Student: The target is archaeal large ribosomal subunit protein eL30: MDIDRGIRVAVDTGNVILGSKRTIQSLKLGKGKLVVMASNIPEDLKEDIEYYAKLSEIPVYTHEGTSVELGSVCGKPFTVGALLIQDPGDSTILEMVG

The starting nanobody is: QVQLQESGGGLVQPGGSLRLSCAASGFTFSWYTMNWVRQAPGEGREWVSSISWSGRITYYADSVKGRFTIARDNVKNTLYLLMDSLKSDDTAVYYCARTRVKFRNARGRYASWGQGTQVTVSS

In silico complex, binder last:
Amino acid sequence: MDIDRGIRVAVDTGNVILGSKRTIQSLKLGKGKLVVMASNIPEDLKEDIEYYAKLSEIPVYTHEGTSVELGSVCGKPFTVGALLIQDPGDSTILEMVG
Amino acid sequence: QVQLQESGGGLVQPGGSLRLSCAASGFTFSWYTMNWVRQAPGEGREWVSSISWSGRITYYADSVKGRFTIARDNVKNTLYLLMDSLKSDDTAVYYCARTRVKFRNARGRYASWGQGTQVTVSS
């Protein structure tokens, strides 16, 4: 299973927060198992995500695709700048990215 | 852009010591757990040691505990492996490797590798 399929399975079967601002809000509370960021995430949002993820020791994976591409990976018609996996469901994504 | 460059290998007699270094560039070094992995001739890769991104937690394979010390300098962006009491079984190419994700405290999957430095013990 590649990383993109792992993300999609987590979205379809688990508990995944989609969106940079919603991701940041949850990170402030110390919640989540893995952040995935798009390659073109605005710098201010990137800095906030990295700051709060570092504080809570939540891993951050930088996807090579843009927010449009990451939205497509998630099976959504909207862009996704960042997402937060809280429960991977049937996905092995947490093991794939390590 | 991720670059890892190992150095410090060489030929040494059993019981001797070496210090390996790995210079890192192209990423925020202090955010990644770092690893030493070795490969002896004709064998697969063997994990040797890991150090957490903050430097506070270290892990060692049973075969090297008490003899090897992993360290990092987050100001100089350099990973070290201090090897004492070397044995012929330690002969291998030693690689430094970075984890795939930021902020992971445990050893994890490797995404980037150096070119390796040869350590040869005895003979």

Tutor: All the structures and effects on binding here are computed predictions, not measurements.

Student: Numbering sequentially along each chain, would Lys102Phe make the binder better?

Tutor: Probably not; it looks far worse. Lys102, in CDR3, forms a salt bridge with target Glu50 and pairs its backbone with target Val60. With phenylalanine, no reliable complex emerges. The rigid ring may fit poorly beside that backbone pairing.

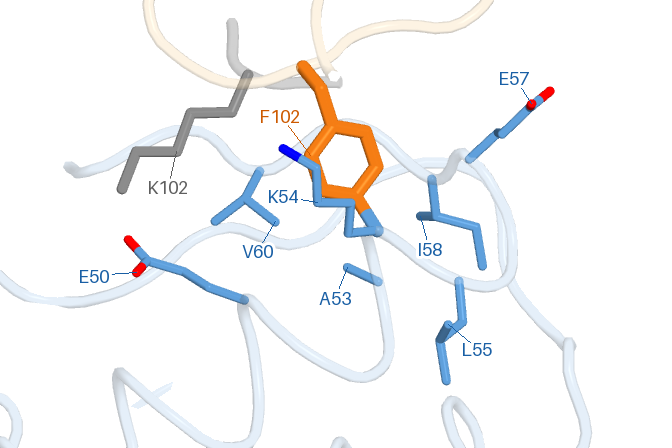
Lys102Phe, with the old side chain gray, the new one orange, and target residues including Glu50 and Val60 blue. In every panel, a dashed line is a polar contact in that particular model; the text follows the consensus of the predictions, so the two can differ.

Student: True or false: Trp53Arg would cost some binding.

Tutor: True, predicted binding drops. This CDR2 tryptophan lies against target Lys54 and Glu57. Arginine could in principle pair with the glutamate, but the variant's placement is uncertain, suggesting that a broad ring suits this surface better.

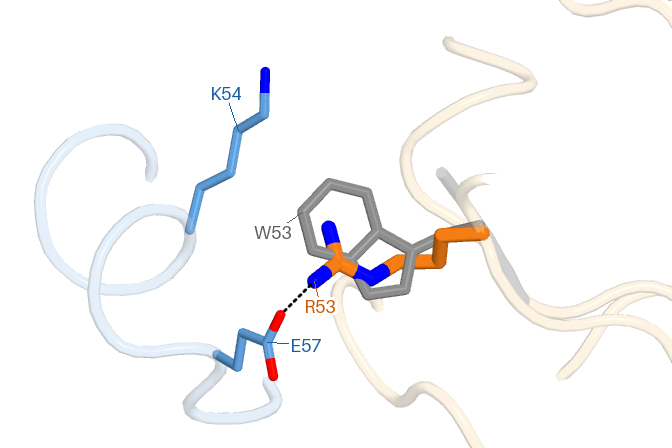
Trp53Arg beside target Lys54 and Glu57.

Student: Does Trp31Lys/Arg109Pro sacrifice binding strength?

Tutor: Yes, a large loss is predicted. In CDR1, Trp31 rests on target Glu50 and Lys54, while Arg109 in CDR3 touches target Met96 and hydrogen-bonds to the Glu95 backbone. Proline cannot donate that bond, but with no dependable pose, neither substitution can be singled out.

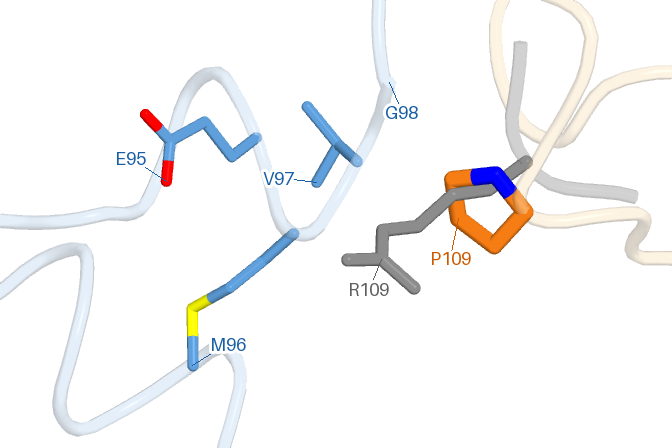
Arg109Pro laid onto the earlier pose, near target Glu95 and Met96.

Student: Would Lys102His/Arg104Ala improve the binder?

Tutor: Probably not; it looks worse, and its position is unresolved. It gives up the lysine that pairs with target Glu50 and the CDR3 arginine that hydrogen-bonds to the backbone of target Gly98. Either change could be responsible.

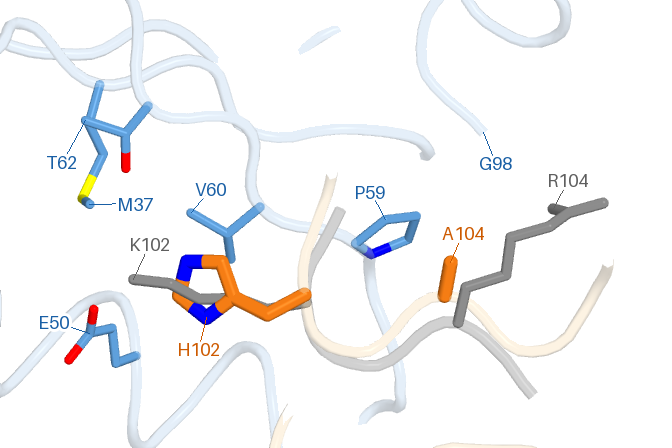
Lys102His/Arg104Ala near target Glu50, Val60 and Gly98.

Student: True or false: Trp31His/Val101Trp would weaken binding.

Tutor: True, and severely in the prediction. Val101, in CDR3, nestles among target Pro59, Val60, Tyr61 and Val97. Tryptophan may be too bulky there, though no clear pose shows this, and binder position 31 changes too.

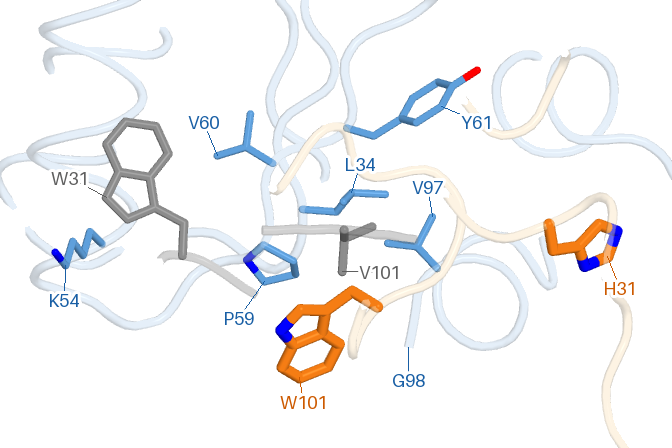
Trp31His/Val101Trp with target Lys54, Pro59, Tyr61 and Val97.

Student: Does Lys102Asn/Arg109His give up binding strength?

Tutor: Yes, modelled strength falls sharply. Both side chains become shorter and largely uncharged, so they may miss target Glu50 and the Glu95 backbone. The complex is too uncertain to apportion the loss.

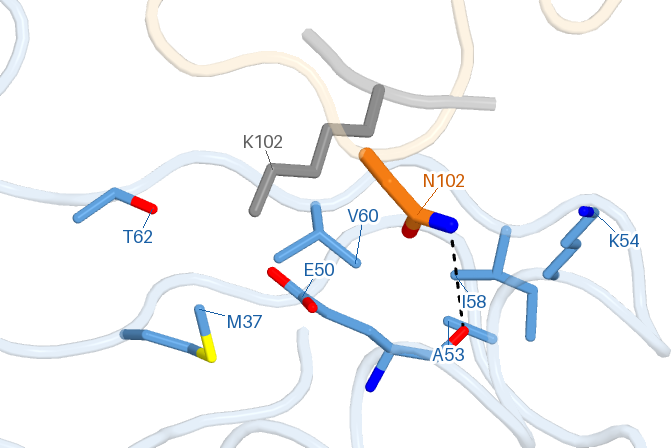
Lys102Asn near target Glu50 and Val60.

Student: Would Arg100Lys/Gly108Pro make a better binder?

Tutor: Probably not; it looks far worse. In CDR3, Arg100 leans on target Tyr61 and Val97 and hydrogen-bonds to the Met96 backbone, while the binder's Gly108 grazes target Gly98. The variant finds no convincing placement. Proline might distort the loop, or lysine might replace those contacts poorly.

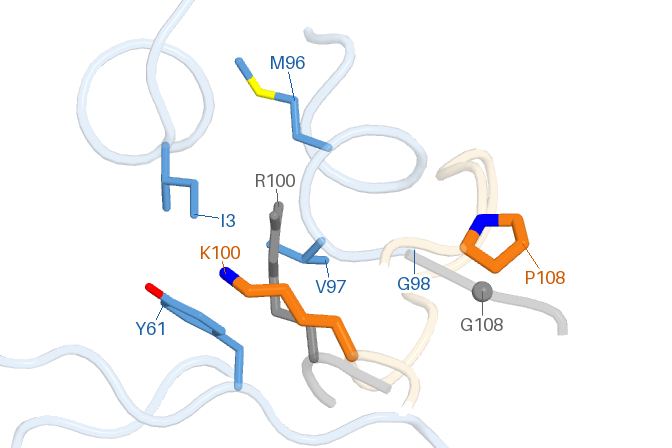
Arg100Lys/Gly108Pro laid onto the earlier pose, by target Tyr61, Met96, Val97 and Gly98.

Student: True or false: Trp31Asp would cost some binding.

Tutor: False; predicted binding is about the same. Packing against target Glu50 and Lys54 gives way to a negative charge near Glu50. Elsewhere, binder Trp53 and Arg100 lose some packing, and Lys102 shifts toward target Glu50 and the like-charged Lys46. These contacts don't explain the tolerance. The starting design remains our reference.

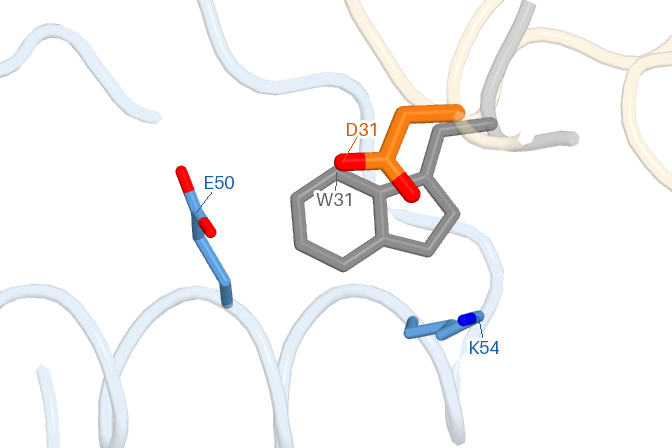
Trp31Asp beside target Glu50 and Lys54.

Student: Does Trp31Lys/Arg109Glu sacrifice strength?

Tutor: Yes, weaker binding is expected. Glutamate cannot donate arginine's hydrogen bond to the backbone of target Glu95, and that acidic residue may repel it. This is only an inference, since the pose is unreliable and Trp31Lys comes with it.

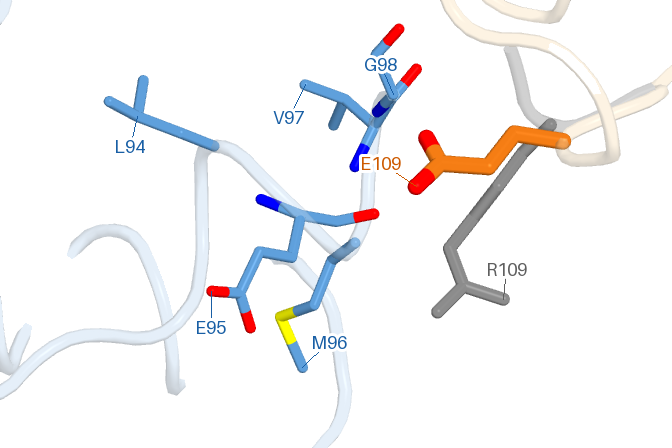
Arg109Glu laid onto the earlier pose, near target Glu95 and Met96.

Student: Would Arg100Asn make the binder better?

Tutor: Probably, yes, and it becomes the reference. Asparagine gives up arginine's contacts with target Tyr61 and Met96, but stays against Val97 and hydrogen-bonds to its backbone. A short polar side chain may let the loop settle more comfortably here.

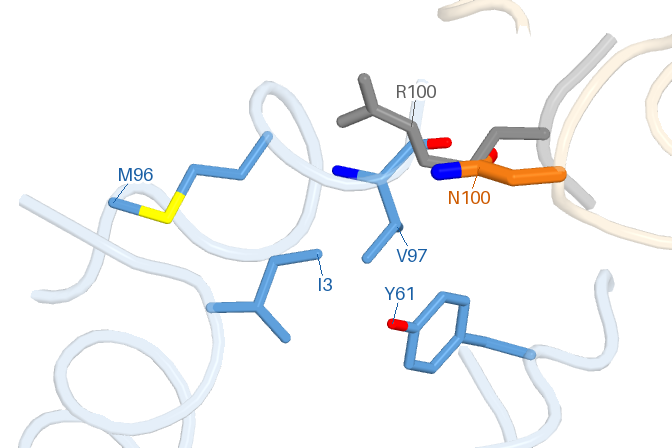
Arg100Asn among target Tyr61, Met96 and Val97.

Student: True or false: adding Asn105Arg would cost some binding.

Tutor: True, computed binding declines. This CDR3 asparagine hydrogen-bonds to target Glu57, whereas arginine lies against it and forms a salt bridge. That sounds favorable, so the contacts don't account for the loss. Perhaps immobilizing and desolvating a long charged side chain costs more than the pairing returns.

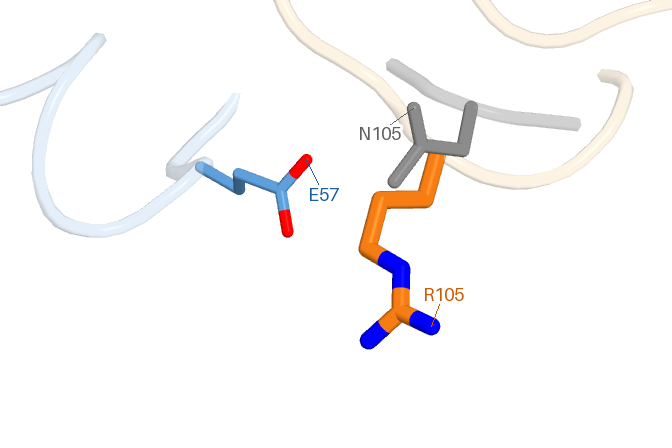
Asn105Arg beside target Glu57.

Student: Does Arg104Gly/Arg109Asn sacrifice binding strength?

Tutor: No, predicted strength improves, and both join Arg100Asn in the reference. Arg104 lies against target Pro59 and Gly98, bonding to the latter's backbone; glycine only brushes them. Binder Asn109 keeps the hydrogen bond to the backbone of target Met96 but drops the one to Glu95. Shedding bulk or charge may ease the loop's fit, though this round cannot credit either substitution alone.

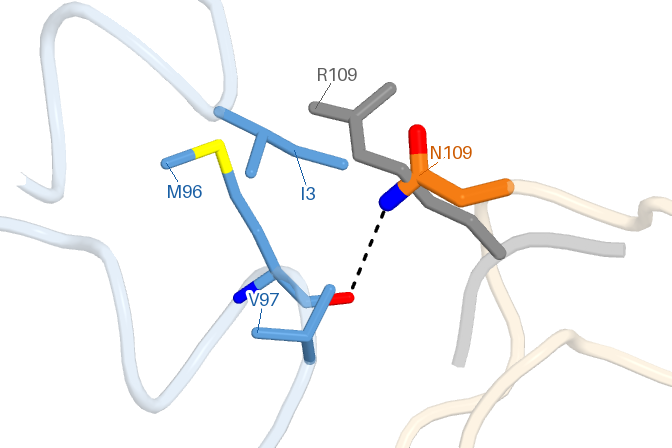
Arg109Asn near target Ile3, Met96 and Val97, with the old binder laid onto the new pose.

Student: Would Val101Ala improve on that?

Tutor: Probably not; it looks unchanged, so valine stays. Alanine still touches target Tyr61 but loses Val97. Binder Asn100 picks up contact with target Val97 and the Met96 backbone, which may compensate, while binder Asn109 moves its hydrogen bond to the backbone of target Glu95.

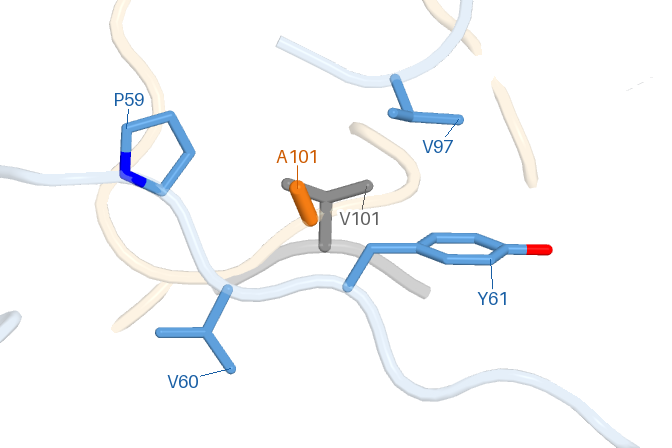
Val101Ala among target Pro59, Val60, Tyr61 and Val97.

Student: True or false: Gly104Trp would weaken binding.

Tutor: True, a loss is predicted. Tryptophan presses against target Pro59 and Gly98, which glycine hardly reaches, and binder Asn109 gains a hydrogen bond to the backbone of target Glu95. More contact doesn't help, possibly because the loop benefits from glycine's small size or flexibility.

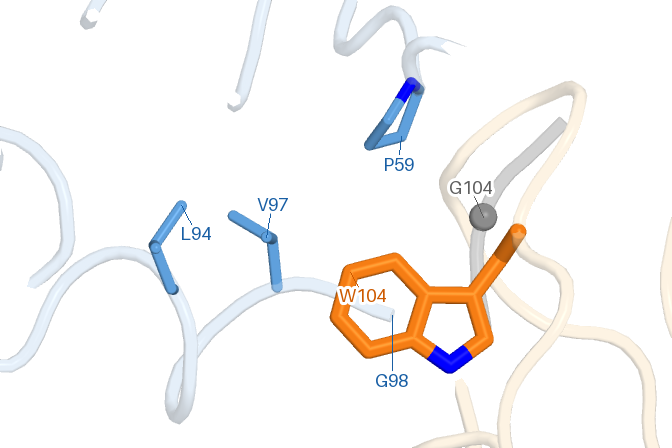
Gly104Trp beside target Pro59 and Gly98.

Student: Does Phe103Thr give up binding strength?

Tutor: Yes, modelled binding is far weaker. This CDR3 ring spans target Glu50, Ala53 and Lys54 on a helix and Val60 on a strand. Small, polar threonine probably cannot fill that space, and the binder no longer has a well-defined position.

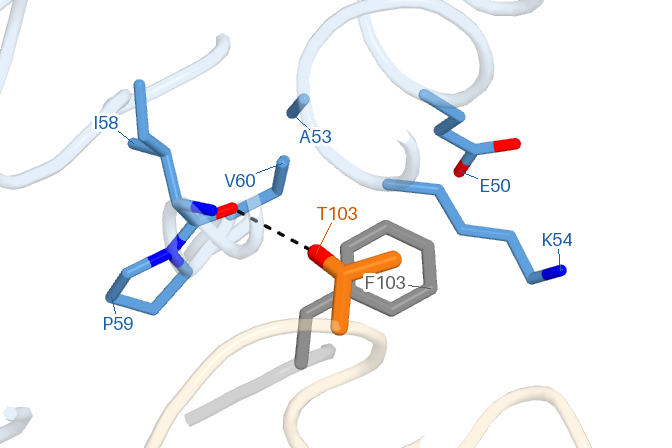
Phe103Thr among target Glu50, Ala53, Lys54 and Val60.

Student: Would Arg56His/Lys102Ile make the binder better?

Tutor: Probably, yes, and both are kept. In CDR2, histidine loses Arg56's salt bridge to target Glu57 and makes no lasting contact. Ile102 loses the bridge to target Glu50 but escapes the like charge of target Lys46, packs against Glu50 and Val60, and keeps the backbone pairing with Val60. Binder Phe103 loses its Val60 contact. A branched hydrophobic residue may suit this strand pairing better than the ring tried earlier, but neither substitution is tested alone.

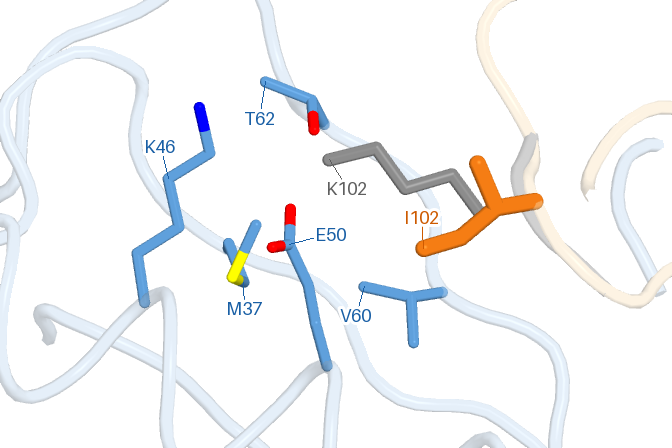
Lys102Ile near target Lys46, Glu50 and Val60.

Student: Which design comes out best overall?

Tutor: The one carrying Arg56His/Arg100Asn/Lys102Ile/Arg104Gly/Arg109Asn. It is predicted to bind far better than the start, with moderate confidence in its interface.

Its sequence is: QVQLQESGGGLVQPGGSLRLSCAASGFTFSWYTMNWVRQAPGEGREWVSSISWSGHITYYADSVKGRFTIARDNVKNTLYLLMDSLKSDDTAVYYCARTNVIFGNARGNYASWGQGTQVTVSS

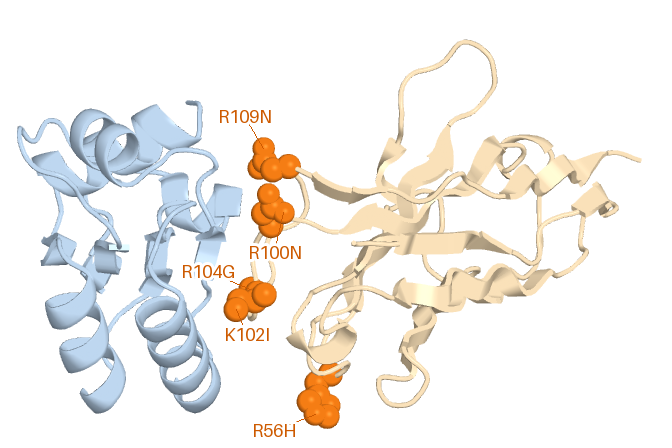
The final complex, with the target pale blue, the binder pale orange, and side chains that differ from the start as orange spheres.

Student: So what does this target want from a binder?

Tutor: The predictions favor a CDR3 that bonds backbone to backbone with the target: binder Asn100 and Ile102 with the strand at target Thr62 and Val60, and binder Asn105 and Ala106 with target Gly98.

On the binder, they favor short, polar asparagine at 100 and 105, small hydrophobic valine or alanine at 101, an aromatic ring at 103 against the target's helix, and tryptophan at 53 beside target Glu57. Isoleucine at 102, histidine at 56, glycine at 104 and asparagine at 109 help as members of pairs, while position 31 tolerates aspartate.

They disfavor phenylalanine at 102, threonine at 103, tryptophan at 104 and arginine at 53 or 105. Less certainly, they also argue against bulk at 101 and proline at 108 or 109. Close fit along the target's backbone appears to matter more than extra salt bridges.